Q: What is the target?

A: It is a DUF1845 domain-containing protein from Vibrio nigripulchritudo, possibly just one domain of it.

Q: The target sequence is: MIMKLRSKRLIQLWDCTTNPSFTKKKRKPVDGSFIYSSLFSVVAYSTQKEITLVTKLAKEMTERLGDMTREKRDHIKNVHERFLSDIDTTELNPFRAAPYVELEIQHKKMTPVNALLIKIFVACDDYFLSLQKARRNGEISEKEQQEKRVEMLRYLERYMSEINERCIRFHKVRKEARNMK

The starting design, a 69-residue minibinder, is: SVEEKINAMEDKLWDDFERKLEAIFKKAKKKGLSSKELSKELRKLFKEFEKALDAFQKKAAKMKREARQ

Structure prediction before any mutation:
Amino acid sequence: MIMKLRSKRLIQLWDCTTNPSFTKKKRKPVDGSFIYSSLFSVVAYSTQKEITLVTKLAKEMTERLGDMTREKRDHIKNVHERFLSDIDTTELNPFRAAPYVELEIQHKKMTPVNALLIKIFVACDDYFLSLQKARRNGEISEKEQQEKRVEMLRYLERYMSEINERCIRFHKVRKEARNMK
Amino acid sequence: SVEEKINAMEDKLWDDFERKLEAIFKKAKKKGLSSKELSKELRKLFKEFEKALDAFQKKAAKMKREARQ
């Protein structure tokens, strides 16, 4: 399965190996691809039939992560919709938008929460294109475009950090439960 | 908001568990607990955590229902 993004910064945030500064010898930054696999791992435990602390925790976390991720997706869409309602969207200054870059998605790891994560990246990408169009057509300044872009990137990065922290906590319990006979 | 309160309750659940887990490992190192003794302490904590998780789930579900009216 393919996810398509135009924003260089979002592409790098999804797959850190696309960053020119990436080096294999450093600890890999947490990126969207890593979180995608971490989410799948939690969801996979939530579907096991055995009733244990680990499977109970996975079920609770899957519900909570789903609620959080839907809230973030809705917020991003609301920010975009409110922005568009505040400007004249007429395009008089033509430009060639950056081409899509294709990012391969492990489809067998697709779950409802994973699908929402992809929708979040796509929603951010769509918002950034609208900001660029508005700037080129005089509705906002370059400074306003950059400020709104940075604000959205920080929002996305906080969300990713929160997911990662929750997944780390889950795996700590799972590892300790495994180490106990 | 309701979601913020539930998130705070969940954070406390995790913070309490992680604090107790760290305390067990510190005790094991300081007193030289055997593998069997350590496992007993961990099982006790995990049972306590499971009960706390069940209570959290029930309370969170009640809070969500009451917020919907």
């Amino acid at each position: 399965m393919i996810m398509k993004l135009r924003s260089k910064r979002l592409i790098q945030l999804w797959d850190c190996t696309t960053n020119p500064s990436f080096t294999k010898k450093k600890r890999k930054p947490v990126d969207g691809s890593f979180i995608y696999s971490s989410l799948f791992s939690v969801v996979a435990y939530s579907t096991q039939k055995e009733i244990t602390l680990v499977t109970k925790l996975a079920k609770e976390m899957t519900e909570r992560l789903g609620d959080m991720t839907r809230e973030k997706r809705d917020h991003i869409k609301n920010v975009h919709e409110r922005f568009l309602s505040d400007i004249d969207t007429t395009e008089l200054n033509p430009f060639r938008a950056a081409p899509y870059v294709e990012l391969e998605i492990q489809h067998k790891k697709m779950t409802p929460v994973n699908a929402l994560l992809i929708k979040i990246f796509v929603a951010c990408d769509d918002y950034f294109l609208s900001l660029q169009k508005a700037r080129r057509n005089g509705e906002i300044s370059e400074k306003e475009q950059q400020e709104k872009r940075v604000e959205m990137l920080r929002y996305l990065e906080r969300y990713m950090s929160e997911i990662n922290e929750r997944c780390i906590r889950f795996h700590k319990v799972r590892k300790e439960a495994r180490n106990m006979k | 908001s309701v979601e913020e309160k539930i998130n705070a309750m969940e954070d406390k659940l995790w913070d309490d568990f992680e604090r107790k887990l760290e305390a067990i490992f510190k005790k094991a190192k300081k007193k030289g607990l055997s593998s069997k003794e350590l496992s007993k302490e961990l099982r006790k904590l995990f049972k306590e955590f499971e009960k706390a998780l069940d209570a959290f789930q029930k309370k969170a579900a009640k809070m969500k229902r009451e917020a919907r009216q």

Where do they meet?

A: The binder's two helices lie against a mostly helical site, spanning roughly target Leu53 to Glu71 and Arg166 to Met180, where hydrophobic and charged side chains mix. All structures and binding outcomes here come from computation, and none is a measurement.

Q: Each round changes the parent sequence, the best design so far. What does D54N do in the binder's second helix?

A: It is predicted to be harmful. Binder Asp54 forms a salt bridge with target Lys56, whereas neutral asparagine only grazes it, and binder Glu50 also stops resting against that lysine. The negative charge probably matters, and Asp54 stays.

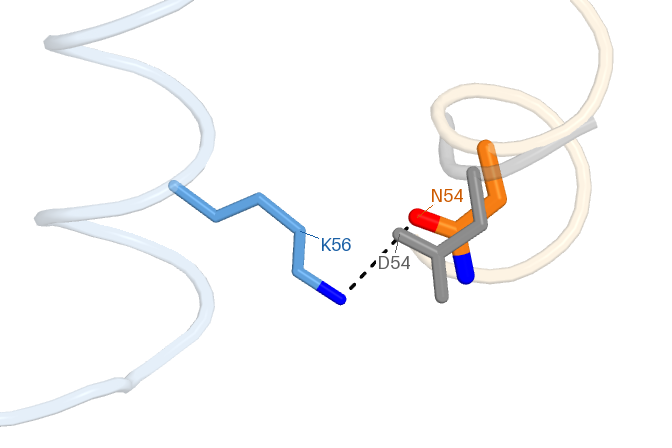
D54N beside target Lys56, with the old side chain gray, the new one orange and target residues blue. The close-ups each come from a single predicted structure, whose polar contacts are dashed; the discussion ignores those that don't recur across predictions.

Q: What about N7D with E18Y, in the first helix?

A: The pair is predicted to destabilize the complex severely and is dropped. In the parent, Asn7 hydrogen-bonds to target Arg64 and Glu18 pairs with target Arg169. The variant has no reliable placement, so its contacts are unknown, though tyrosine cannot supply that salt bridge.

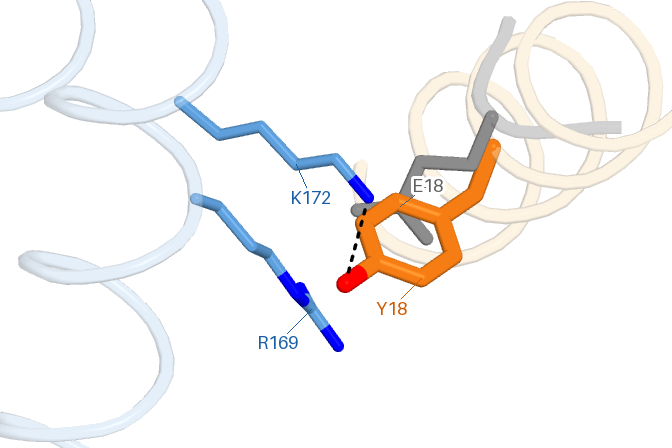
E18Y near target Arg169 and Lys172.

Q: And N7M alone?

A: The modelled interaction gets stronger. In place of asparagine's hydrogen bond to target Arg64, methionine lies against target Arg64, Met68 and Arg166. Its long, flexible side chain plausibly suits the methionine and the nonpolar stems of the arginines, outweighing binder Glu10's lost salt bridge to Arg64. Met7 joins the parent sequence.

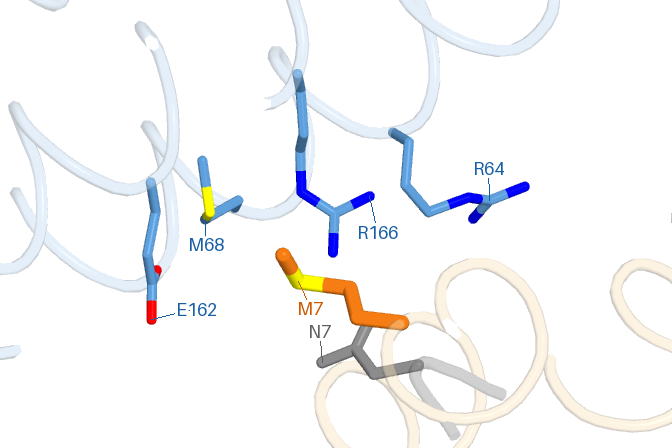
N7M among target Arg64, Met68, Glu162 and Arg166.

Q: How does D15I fare?

A: It is predicted to be harmful. The first helix's Asp15 pairs with target Arg169, while isoleucine finds no lasting contact. This position seems better suited to a negative charge, so Asp15 remains.

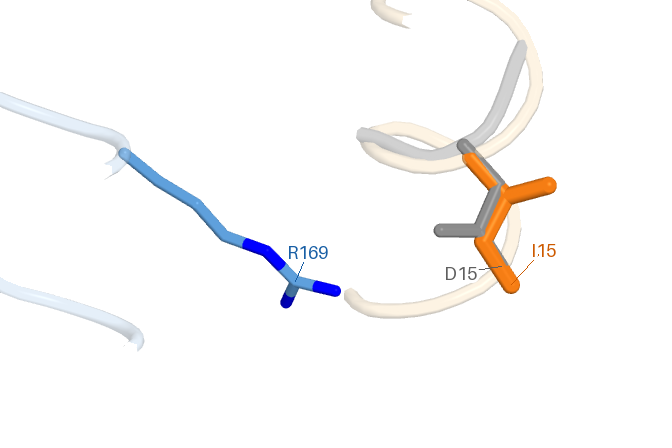
D15I near target Arg169.

Q: What happens with I6L and F56Y together?

A: The modelled interaction weakens, and neither is kept. Binder Ile6 rests against target Arg64, a contact leucine fails to hold. In the second helix, Tyr56 keeps phenylalanine's contact with target Glu60 and adds a hydrogen bond. The loss at position 6 may outweigh that gain, but the effects cannot be separated.

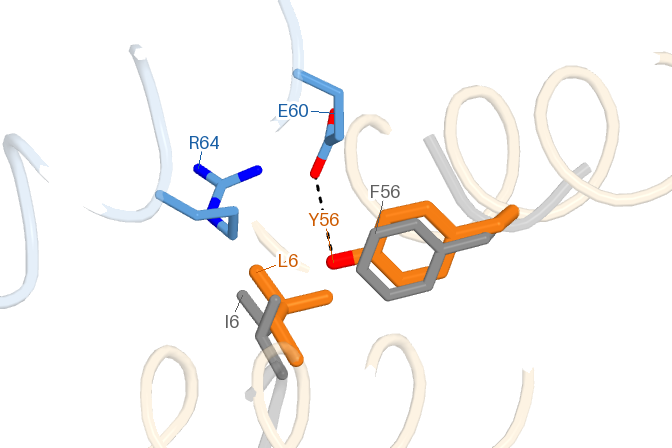
F56Y and I6L with target Glu60 and Arg64.

Q: What about F49I with F56L?

A: These are predicted to be very harmful, and both are discarded. The binder's Phe49 covers target Leu53 and Leu57, and its Phe56 meets target Glu60. The variant cannot be placed with confidence. Two smaller side chains may leave the second helix's face underfilled.

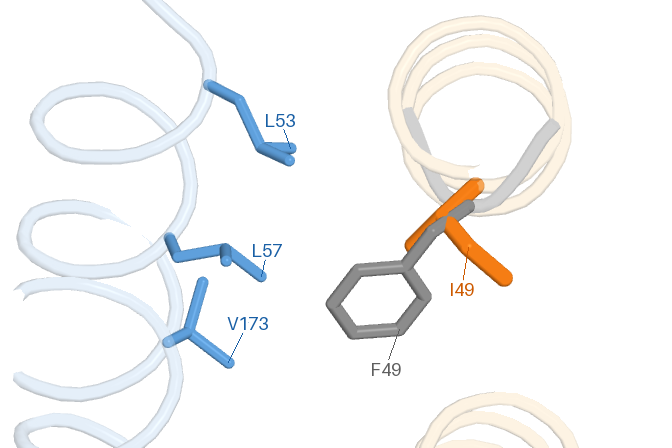
F49I near target Leu53, Leu57 and Val173.

Q: And F46K, further up that helix?

A: A large destabilization of the complex is predicted. Binder Phe46 nestles among target Leu53, Val173, Glu176, Ala177 and Met180, and with lysine no dependable arrangement emerges. Putting a charge into this mostly nonpolar patch is probably costly, so Phe46 stays.

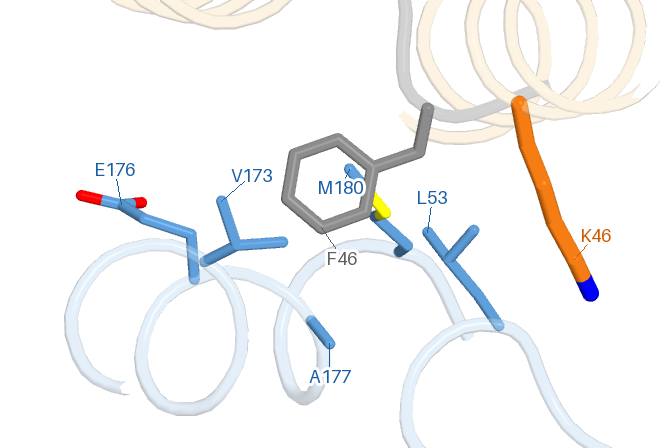
F46K amid target Leu53, Val173, Glu176, Ala177 and Met180.

Q: What does F49L do?

A: It weakens the modelled interaction. The binder's phenylalanine reaches target Leu53 and Leu57, but leucine reaches only Leu53. Although binder Trp14 picks up target Met61, the ring's reach appears more valuable, and Phe49 is retained.

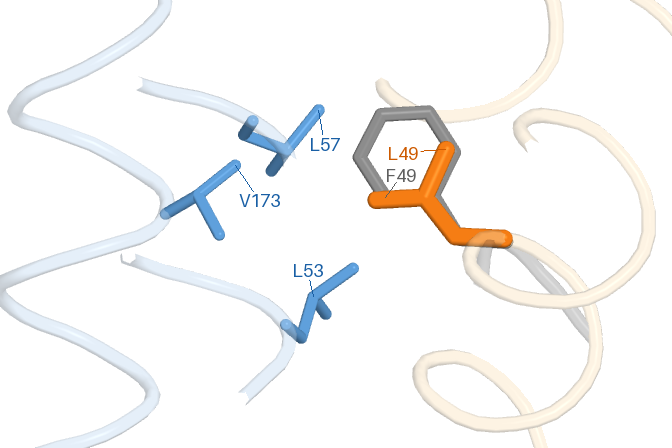
F49L near target Leu53, Leu57 and Val173.

Q: What about M7A?

A: It is predicted to destabilize the complex. Alanine just brushes target Arg64, giving up methionine's contacts with target Met68 and Arg166. Binder Glu10 regains its salt bridge to Arg64, apparently without making up the difference. Met7 stays, its length seemingly important.

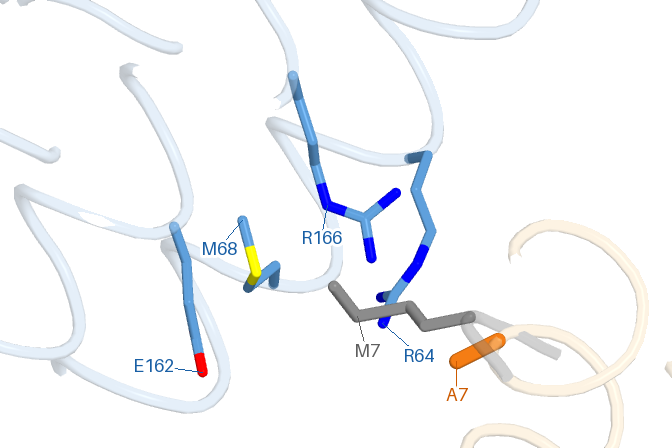
M7A among target Arg64, Met68, Glu162 and Arg166.

Q: How do E3I and L53A fare together?

A: They are predicted to be harmless, with no clear benefit, so the parent sequence stands. Near the binder's N-terminus, Ile3 settles against target Asp67 and Glu71, which glutamate only skims. Binder Leu53 contacts target Lys56, Leu57 and Glu60, while alanine hardly reaches Leu57. A gain may offset a loss, or both may matter little.

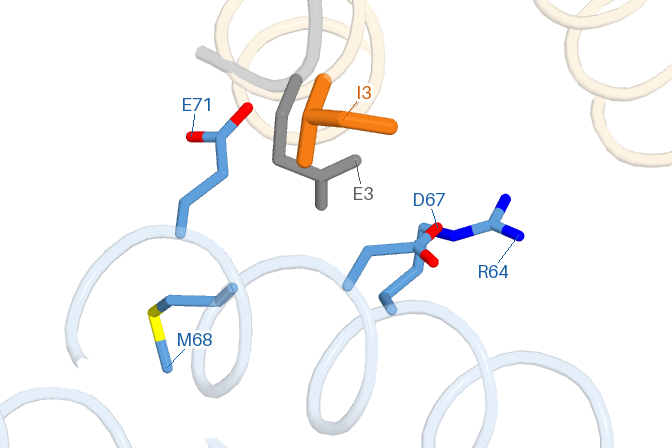
E3I near target Arg64, Asp67, Met68 and Glu71.

Q: And L21G with L42A?

A: The modelled interaction gets weaker, and both leucines stay. Binder Leu21 lightly touches target Lys172, and glycine loses even that. Binder Leu42 leans on target Met180, which alanine scarcely reaches. Lost packing could be responsible, as could glycine's tendency to loosen a helix.

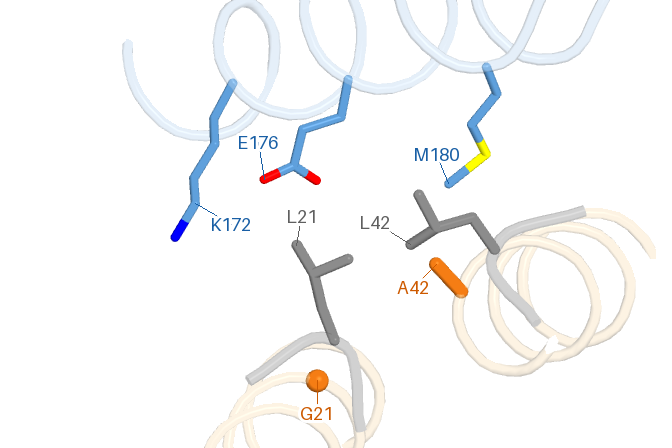
L42A and L21G with target Lys172, Glu176 and Met180.

Q: What if L53A comes with D54S?

A: That pairing is predicted to be very harmful and is rejected. It removes the binder leucine lying against target Lys56, Leu57 and Glu60, along with the aspartate paired with Lys56, and leaves no trustworthy placement. L53A is tolerated alongside E3I, so suspicion falls on losing Asp54, or on losing both neighbors at once.

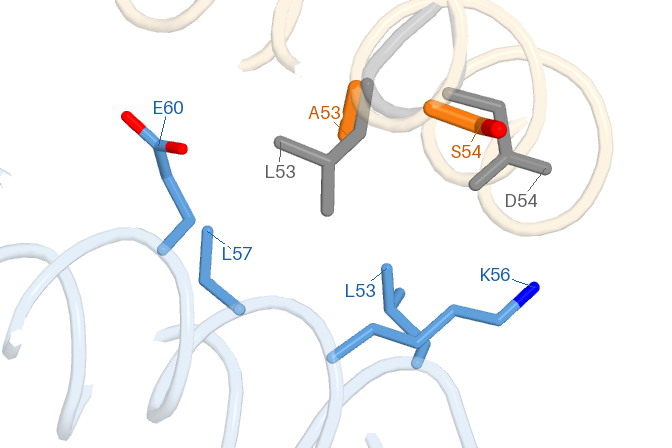
L53A and D54S laid onto the earlier design's pose, by target Leu53, Lys56, Leu57 and Glu60.

Q: What does E10F do in the first helix?

A: It is predicted to stabilize the complex greatly. Binder Glu10 has a salt bridge to target Arg166 but sits close to the like-charged target Glu60. Phenylalanine spreads across target Leu57, Glu60, Met61 and Arg64, and binder Trp14 gains Met61 too. Relieving repulsion while covering nonpolar surface probably explains the gain. Phe10 enters the parent sequence.

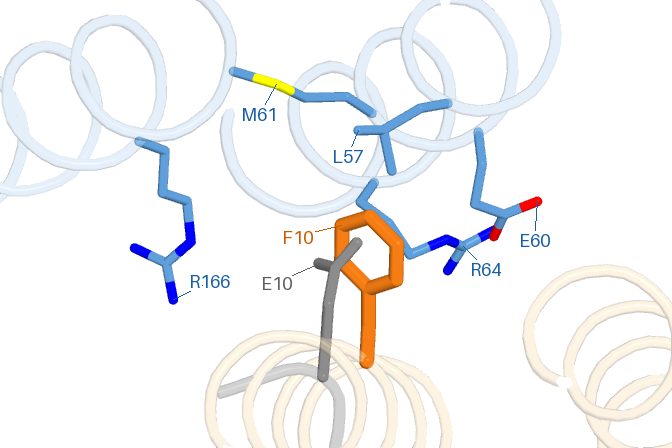
E10F among target Leu57, Glu60, Met61, Arg64 and Arg166.

Q: And E18R?

A: The modelled interaction becomes much weaker. Binder Glu18 pairs with target Arg169, whereas arginine makes no stable contact, and binder Asp15 loses its own bridge to Arg169. Repulsion between positive charges is a likely cause. Glu18 stays.

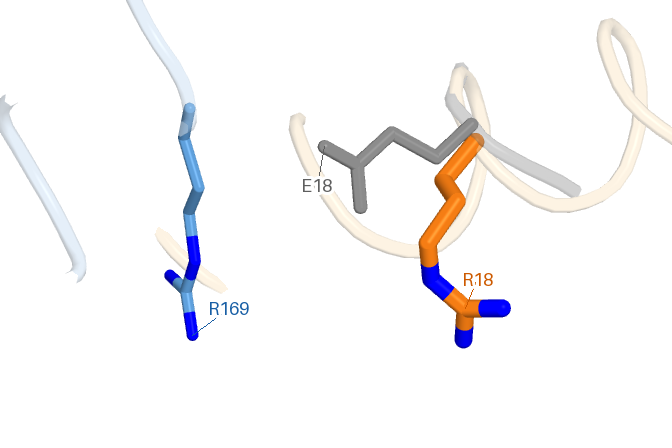
E18R near target Arg169.

Q: What about M7N with F10L?

A: Together they are predicted to be harmful, and neither is adopted. Asn7 only grazes target Arg64, losing methionine's reach to target Met68 and Arg166. Leu10 skims target Glu60 and Arg64, without the ring's contacts to target Leu57 and Met61. Both probably leave surface uncovered, though their shares are unknown.

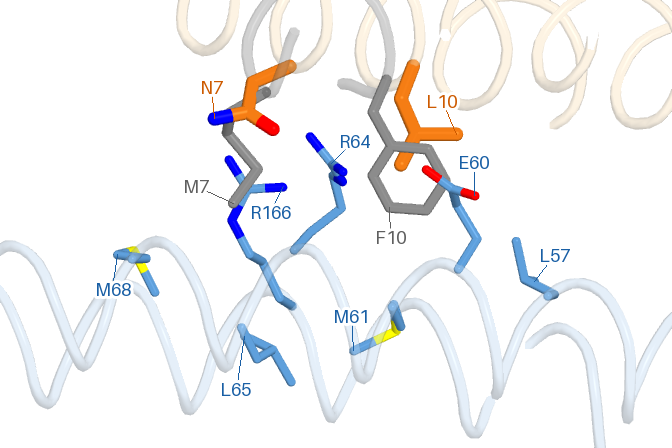
F10L and M7N by target Leu57, Glu60, Met61, Arg64, Met68 and Arg166.

Q: How does E18P fare?

A: It is predicted to destabilize the complex sharply, so Glu18 remains. Proline trades the salt bridge to target Arg169 for a faint touch, and binder Glu3, Ile6 and Met7 each lose a contact. Proline may distort the helix, but every variant at position 18 also removes the negative charge.

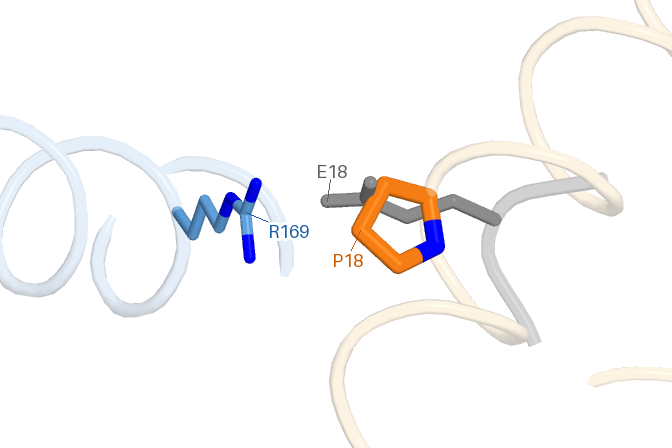
E18P near target Arg169.

Q: What do F25R and F56H do together?

A: They are predicted to be helpful, and both join the parent sequence. In the first helix, Arg25 forms a salt bridge with target Glu176, where phenylalanine merely rests. Binder His56 keeps the ring contact with target Glu60 and adds a hydrogen bond, while binder Gln57 loses its own to that residue. Polar partners plausibly suit these glutamates, but neither change can be credited alone.

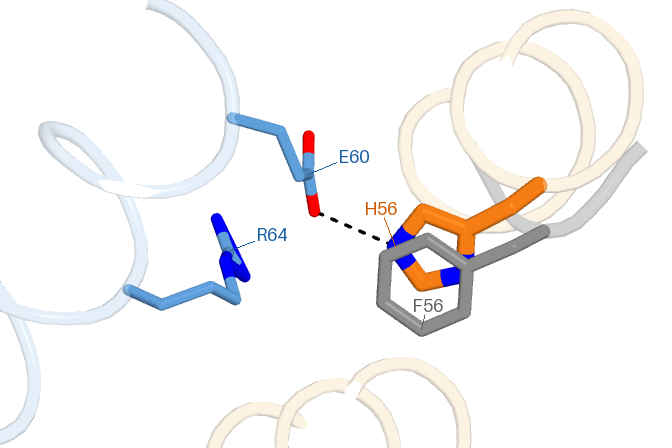
F56H near target Glu60 and Arg64.

Q: And F10R?

A: The change is predicted to be severely harmful and is not kept. Binder Phe10 fits against target Leu57, Glu60, Met61 and Arg64, while the arginine variant has no credible placement. Although Glu60 offers an opposite charge, the nonpolar neighbors and Arg64 probably make this a poor setting for arginine.

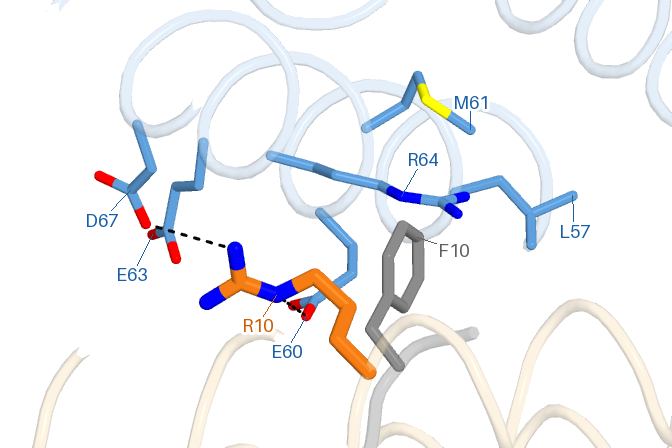
F10R among target Leu57, Glu60, Met61, Glu63, Arg64 and Asp67.

Q: Which design is best overall?

A: The one carrying N7M, E10F, F25R and F56H, whose modelled interaction is much stronger than the starting design's and whose interface is confidently predicted. Its sequence is: SVEEKIMAMFDKLWDDFERKLEAIRKKAKKKGLSSKELSKELRKLFKEFEKALDAHQKKAAKMKREARQ

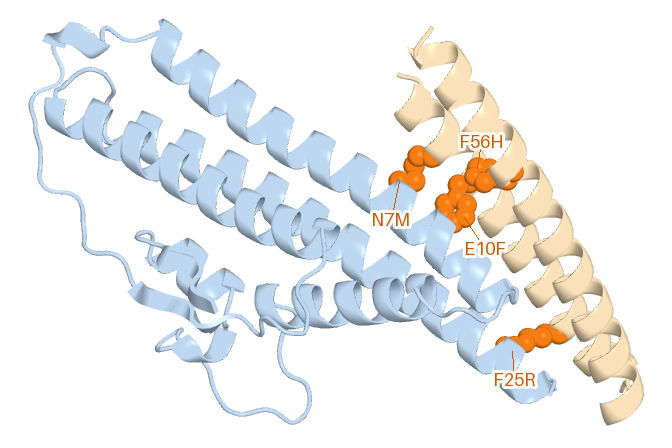
The final complex, with the target pale blue, the binder pale orange and side chains that differ from the start as orange spheres.

Q: What does this target want from a binder?

A: The predictions favor large hydrophobic side chains flanked by matching charges. On the binder, that means phenylalanine at 10 over target Leu57 and Met61, methionine at 7 reaching target Met68, and phenylalanines at 46 and 49 around target Leu53. Binder Trp14 also makes broad contact, though no round varies it.

They also favor acidic binder residues at 15 and 18 for target Arg169, and at 54 for target Lys56. Binder Arg25 and His56, facing target Glu176 and Glu60, are supported only as a pair. The things to avoid are a charge at binder position 10, lysine at 46, smaller side chains at 7 or 49, and loss of those acids, especially to arginine or proline at 18.